Interviewer: A helical protein surface mixes greasy side chains with charged ones, so a partner has to cover the first kind without stranding the second away from water. That is the problem posed by this four-helix bundle copper-binding protein from Persephonella sp.

The target sequence is: MSKKLKFGLINLIFFKLSFAQSISELQIKYQKLACKILEKSYQTCFEASQRLNIFKDSDGCNELSLEILSATVEEYKKTDKAFMELAKRASIVCFKACMGDDEVLNNIRNECNTR

The starting minibinder, 77 residues long, is: MPFFSEEDIEKSKNKNFEVMLKAGEELFKILYDESLSKEEKEKLFDEAIEEARENYGISERSYQFLQSIKKDLLKYL

The two are predicted to dock like this:
Amino acid sequence: MSKKLKFGLINLIFFKLSFAQSISELQIKYQKLACKILEKSYQTCFEASQRLNIFKDSDGCNELSLEILSATVEEYKKTDKAFMELAKRASIVCFKACMGDDEVLNNIRNECNTR
Amino acid sequence: MPFFSEEDIEKSKNKNFEVMLKAGEELFKILYDESLSKEEKEKLFDEAIEEARENYGISERSYQFLQSIKKDLLKYL
Repeated sequence: MSKKLKFGLINLIFFKLSFAQSISELQIKYQKLACKILEKSYQTCFEASQRLNIFKDSDGCNELSLEILSATVEEYKKTDKAFMELAKRASIVCFKACMGDDEVLNNIRNECNTR
Repeated sequence: MPFFSEEDIEKSKNKNFEVMLKAGEELFKILYDESLSKEEKEKLFDEAIEEARENYGISERSYQFLQSIKKDLLKYL
């Protein structure tokens, strides 16, 4: 194997590694934003479900979760695919919190462990 | 004895939520689409809400809630 071919292959490997590191940094920043949104959604909807007397009322919880979707999209003014998936996930968390699903809180805490 | 199991009832509640979430997502994508005129957005709002009713069979309460969302969104136009 010539020195030029081996050198070119090594440079391609370093380029791929640098690109992968940049993606990882974007994923970390996105995860922190996602954690804030999901934690806010849980707390807001659990509290609201009690205040509005709709706890475990599937119709009321459905409506509340759509209000969370609206509030999330309106706060960030974003509708790209990645953000809409996050906003939809926030609505799912809201619905589950309103319906009394305690497991969803544990899942959020596990994903959002920053220690 | 109920005609439907608890699993069937829970599955129906989750399905209605999923349809409503999909409809809500579509309404906001329409609202923020700068290539659409005000009149085009209103037509697309109506089409999205009617698709949820006609093709997925959401409850009357859910349909009226989507209509109230549409009314609020028209204020941004």

What kind of evidence is there?

Designer: Every structure and effect here comes from a predictive model, with no measurement of binding behind it. The starting binder has no reliably placed position on the target. Each new design is compared with the best so far, the working design.

Interviewer: What happens with K29E in the binder's helix 2 and R61F in helix 4?

Designer: The pair is predicted to be damaging. It trades two positive side chains for an acid and an aromatic ring. The model cannot place the binder convincingly before or after, so contacts offer no explanation, and the starting sequence stays.

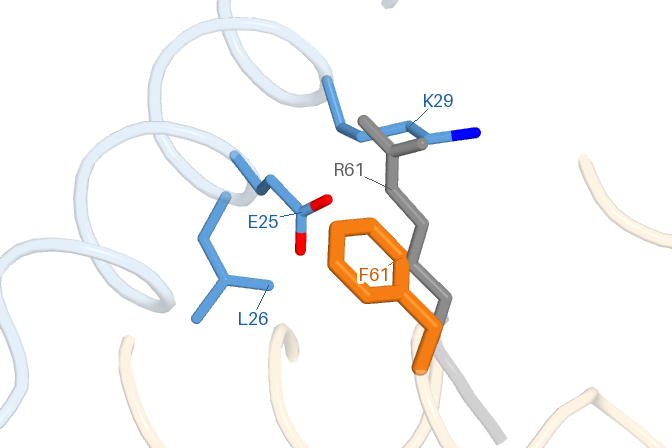
R61F near target Glu25, Leu26 and Lys29, with the old side chain gray, the new one orange and target residues blue, as in all the close-ups. Dashes in these pictures mark polar contacts in a single prediction; the description keeps to bonds found in a majority of the models.

Interviewer: And Y76Q, in helix 4?

Designer: Predicted affinity is higher, and this becomes the working design. With Tyr76 there is no dependable pose; now there is one, in which binder Gln76 hydrogen-bonds to target Glu74. A flexible amide may reach that carboxylate more easily than a rigid ring can.

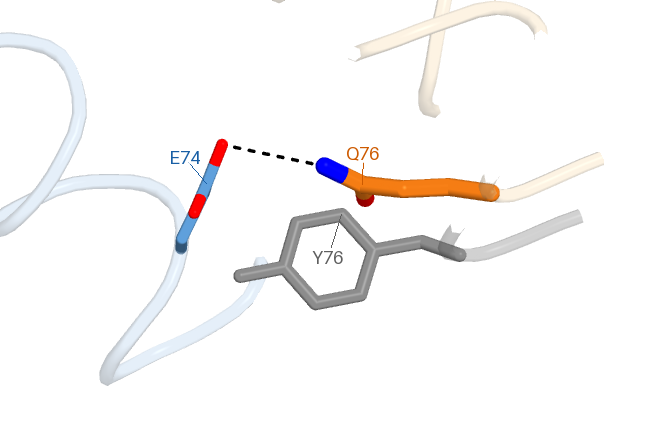
Y76Q beside target Glu74.

Interviewer: What about N14R together with L66R?

Designer: That design underperforms badly in silico. In the working design, the binder's loop residue Asn14 rests against target Phe95, while binder Leu66 in helix 4 only grazes the target's own Leu66. With two long, charged arginines, the pose becomes uncertain. Either could be responsible, and neither is kept.

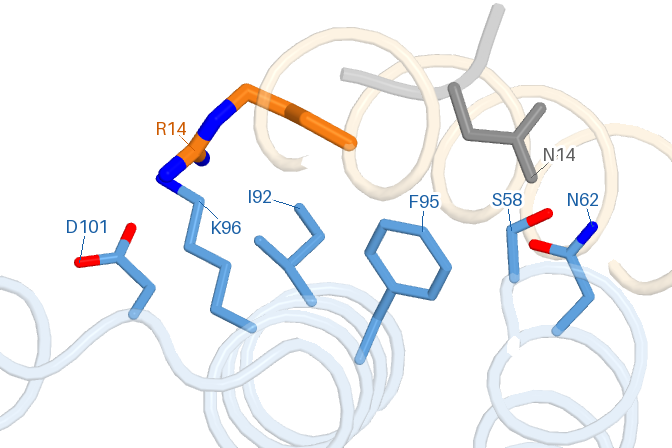
N14R near target Ser58, Asn62, Phe95 and Lys96.

Interviewer: How does N14S with L21Q fare?

Designer: It is predicted to destabilize the complex severely, so it is dropped. Binder Leu21, in helix 2, lies against target Ile92 and Lys88. Glutamine puts a polar amide into that largely hydrocarbon setting, while serine offers target Phe95 less surface than Asn14 does. No clear pose survives, though the two effects cannot be separated.

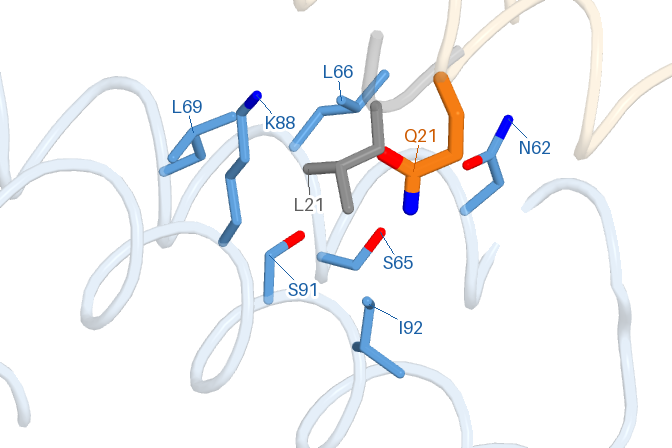
L21Q among target Leu69, Lys88 and Ile92.

Interviewer: What do E25D and Q76E do?

Designer: Together they are predicted to be strongly deleterious. Binder Glu25, in helix 2, leans on target Met84 and Lys88 and forms a salt bridge with that lysine. Aspartate keeps the charge but is one carbon shorter. Meanwhile, Glu76 would face target Glu74, acid against acid. Either might explain why the binder loses its defined position, and both are discarded.

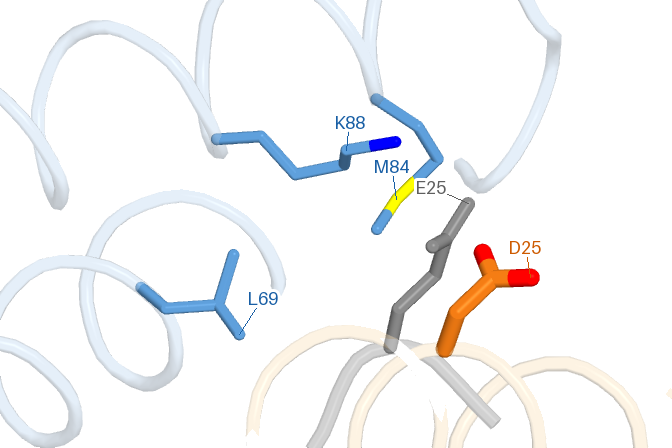
E25D near target Leu69, Met84 and Lys88.

Interviewer: F17Y adds just a hydroxyl. What follows?

Designer: Predicted affinity is lower, and the phenylalanine stays. Binder Phe17, in helix 2, nestles among target Asn62, Ser65, Ile92 and Phe95, whereas the tyrosine version has no trustworthy placement. I infer that the hydroxyl lacks room there, or is buried without a good hydrogen-bond partner.

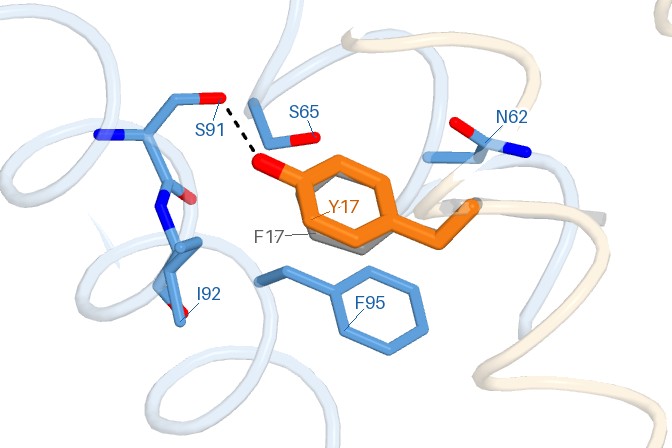
F17Y among target Asn62, Ser65, Ser91, Ile92 and Phe95.

Interviewer: And F28Q, further along that helix?

Designer: This replacement is predicted to be damaging and is not adopted. Binder Phe28 covers target Ser70, Val73 and Glu74, but with glutamine the model is unsure where the binder sits. An amide is probably a poor substitute for hydrocarbon against the valine.

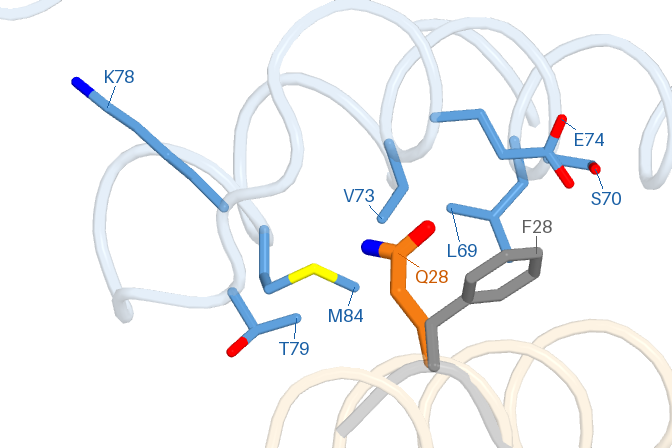
F28Q near target Leu69, Ser70, Val73 and Glu74.

Interviewer: What does N14D do by itself?

Designer: It is predicted to be advantageous and joins the working design. Binder Asp14 touches target Phe95 just as asparagine does, and binder Phe17 gains a contact with target Ser91. The new side chain has nearly the same shape but a negative charge. It may help the neighboring helix settle, although its own contacts don't explain the gain.

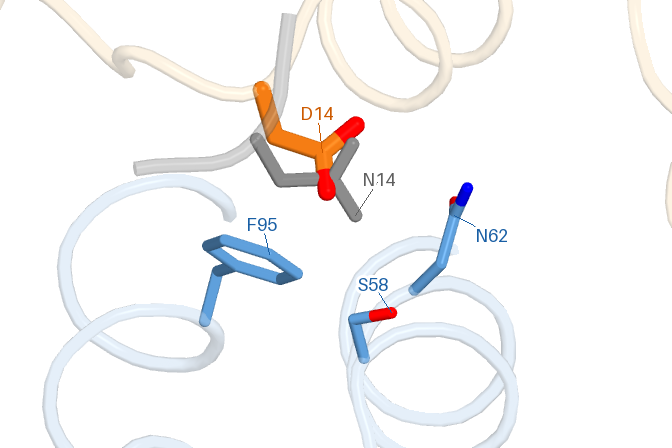
N14D near target Ser58, Asn62 and Phe95.

Interviewer: How about N16L with L21F, both in helix 2?

Designer: Predicted affinity falls sharply, and the pair is left out. Binder Asn16 only brushes target Asn62, but binder Leu21 now fits against target Leu69, Lys88 and Ile92. The variant has no settled pose. A phenyl ring may be too bulky for the leucine's place, but N16L could contribute as well.

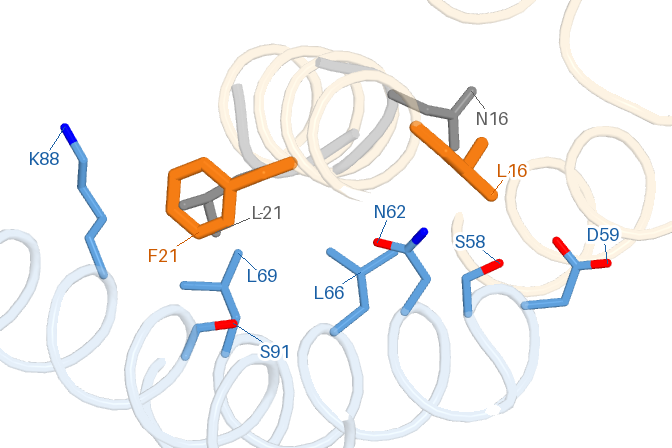
L21F and N16L near target Asn62, Leu69 and Lys88.

Interviewer: E25R reverses a charge. What is the result?

Designer: It is predicted to destabilize the complex, so binder Glu25 remains. Arginine still lies along target Met84 and Lys88, reaches target Leu69, and avoids the glutamate's like-charge encounter with target Glu85. However, the salt bridge to Lys88 gives way to two positive charges close together, and binder Phe17 loses target Ser91. Pairing with the lysine appears to matter more than the extra packing.

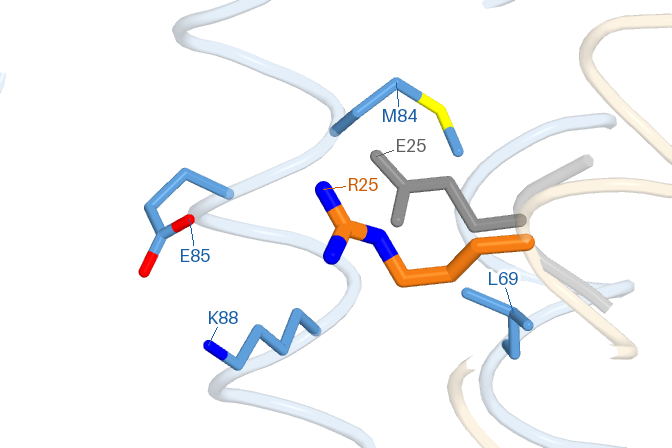
E25R near target Leu69, Met84, Glu85 and Lys88.

Interviewer: What about F28L?

Designer: It outperforms the working design by a wide margin in silico and takes its place. Binder Leu28 keeps the ring's contacts with target Ser70 and Val73, but exchanges Glu74 for Leu69. Binder Lys29 also comes to rest on target Met84, while binder Arg61 stops packing against target Glu63. Given the glutamine result, this spot seems to favor a nonpolar side chain, with branched leucine fitting better than a flat ring.

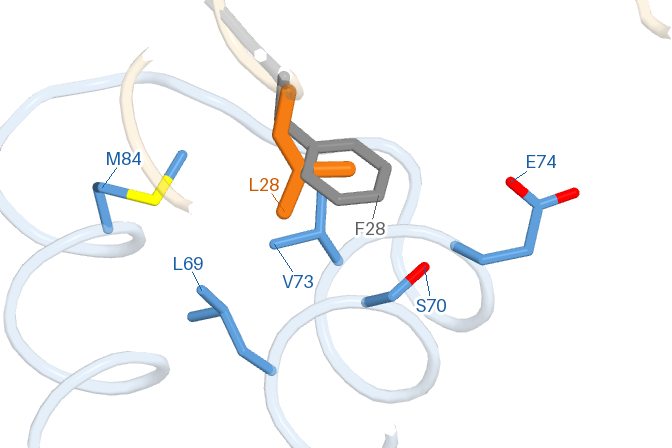
F28L among target Leu69, Ser70, Val73, Glu74 and Met84.

Interviewer: What comes of S5D, in a binder loop, with E18L in helix 2?

Designer: The pair is predicted to be neutral and is not carried forward. Neither position has a consistent contact with the target before or after, which fits the lack of effect. Binder Phe17 loses target Ser91 without an evident penalty.

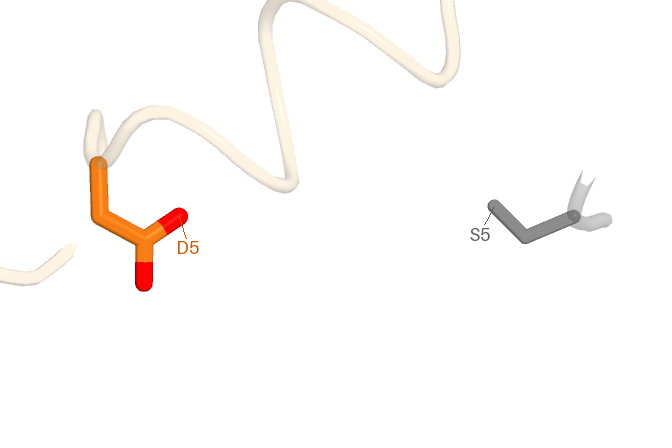
S5D, with no target residue near enough to be drawn.

Interviewer: And S12A, also in a loop, with E26N in helix 2?

Designer: This design underperforms in silico and is set aside. Neither position holds on to the target in either version. Elsewhere, binder Lys13 picks up target Ser58 and binder Phe17 loses target Ser91. That suggests a small shift, but does not really explain the decline.

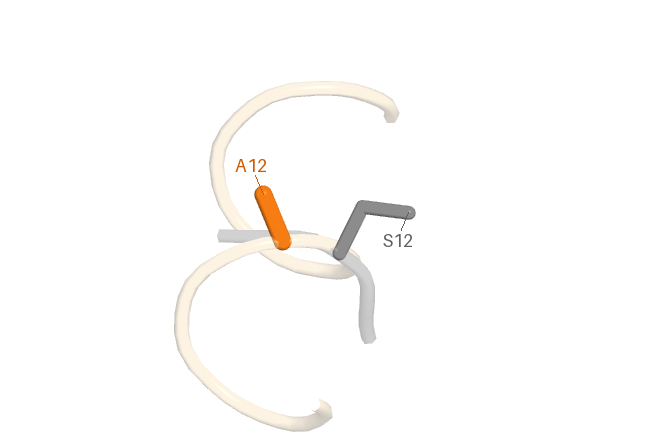
S12A, with no target residue within drawing range.

Interviewer: What does D14L do?

Designer: It is predicted to be deleterious, so the aspartate stays. Binder Asp14 sits against target Phe95, whereas leucine makes no lasting contact at all. Being next to an aromatic ring does not guarantee that a greasier residue will help. A short polar side chain may better support this loop's shape.

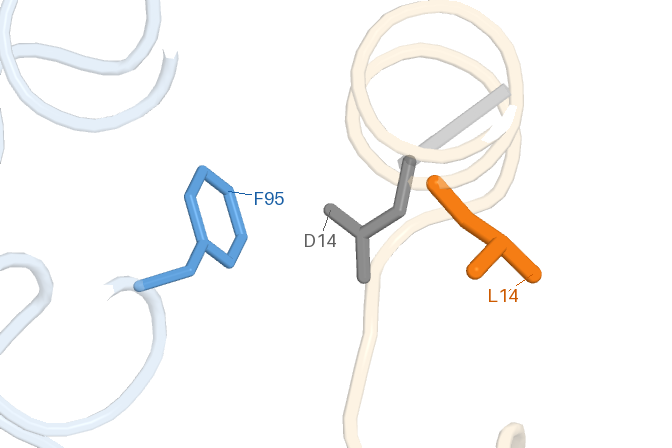
D14L near target Phe95.

Interviewer: What about E26N alone?

Designer: It is predicted to be tolerated, with no real change, and the working design keeps Glu26. Neither side chain engages the target consistently. This suggests that the earlier decline with S12A and E26N comes from S12A or from the combination.

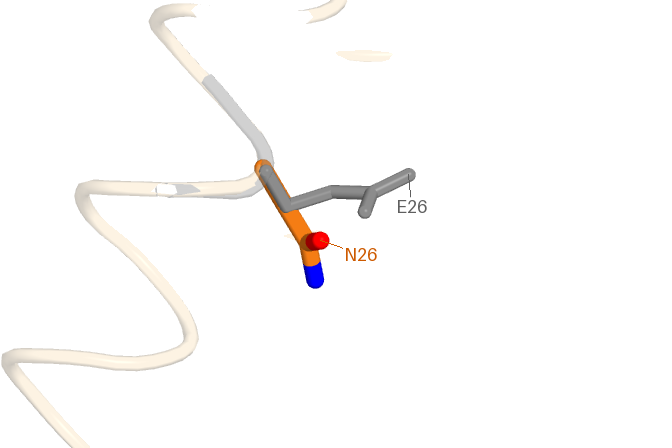
E26N, with no target residue close enough to show.

Interviewer: How do Y32F and Q76K fare together?

Designer: They are predicted to stabilize the complex, and both enter the working design. Binder Tyr32, in helix 2, contacts target Val73 and Thr79; phenylalanine keeps those and adds target Glu74 and Lys77. Binder Gln76 by now scarcely reaches Glu74, whereas lysine forms a salt bridge with it. Binder Phe3 also gains target Leu38. Broader packing and charge pairing are both plausible causes, and neither replacement can take sole credit.

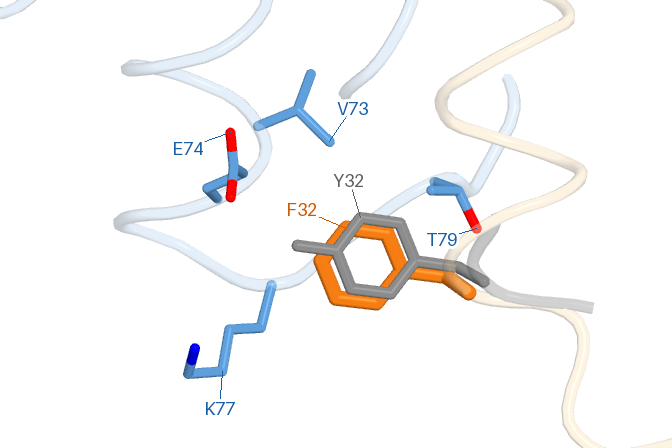
Y32F among target Val73, Glu74, Lys77 and Thr79.

Interviewer: And R61M, in helix 4?

Designer: Predicted affinity is much lower, so the arginine is retained. Binder Arg61 lies against target Asp59 and forms salt bridges with both Asp59 and Glu63. Methionine is long and flexible but uncharged, and with it the binder has no well-defined pose. The positive charge is probably what this acidic patch needs.

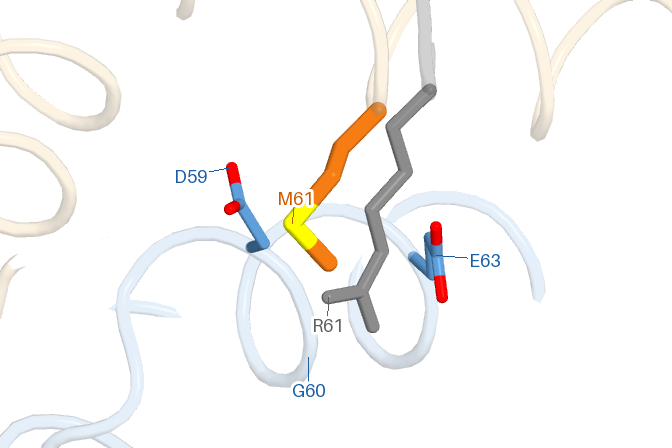
R61M near target Asp59, Gly60 and Glu63.

Interviewer: Which design comes out best overall?

Designer: The one carrying N14D, F28L, Y32F and Y76K, the last reached by way of glutamine. It far outperforms the start in silico, and its interface is modelled with confidence.

Its sequence is: MPFFSEEDIEKSKDKNFEVMLKAGEELLKILFDESLSKEEKEKLFDEAIEEARENYGISERSYQFLQSIKKDLLKKL

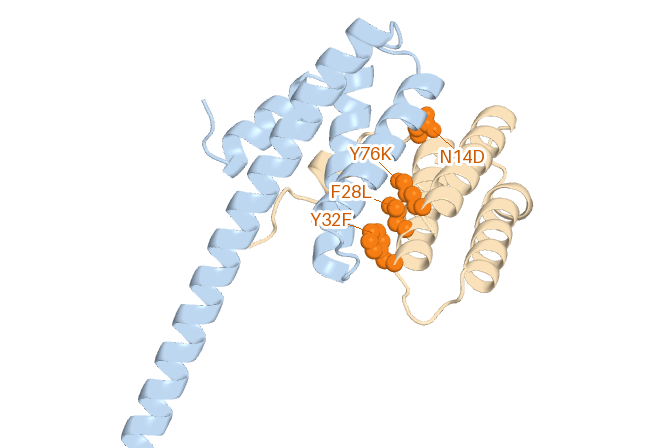
The final complex, with the target pale blue, the binder pale orange and side chains that differ from the start as orange spheres.

Interviewer: So what does this target want from a binder?

Designer: The predictions favor a well-fitted nonpolar stripe along binder helix 2. Phe17 sits by target Ile92 and Phe95, Leu21 by target Leu69 and Ile92, Leu28 by target Leu69 and Val73, and Phe32 by target Val73 and Thr79. Binder Phe3, Phe4, Ile9, Met20 and Phe65 add packing, though no replacement probes them.

Around that stripe, they favor complementary charges: binder Glu25 for target Lys88, binder Arg61 for target Asp59 and Glu63, and binder Lys76 for target Glu74. At binder position 14 they prefer a short polar residue, especially aspartate, which in the final model touches target Phe95 and hydrogen-bonds to target Ser58.

On the binder, they argue against a hydroxyl on the ring at 17, an amide at 28, leucine at 14, a positive charge at 25 and loss of the charge at 61. Polarity or extra bulk at 21, a shorter acid at 25 and an acid at 76 also look unfavorable, but those warnings are less certain because each comes from a paired replacement.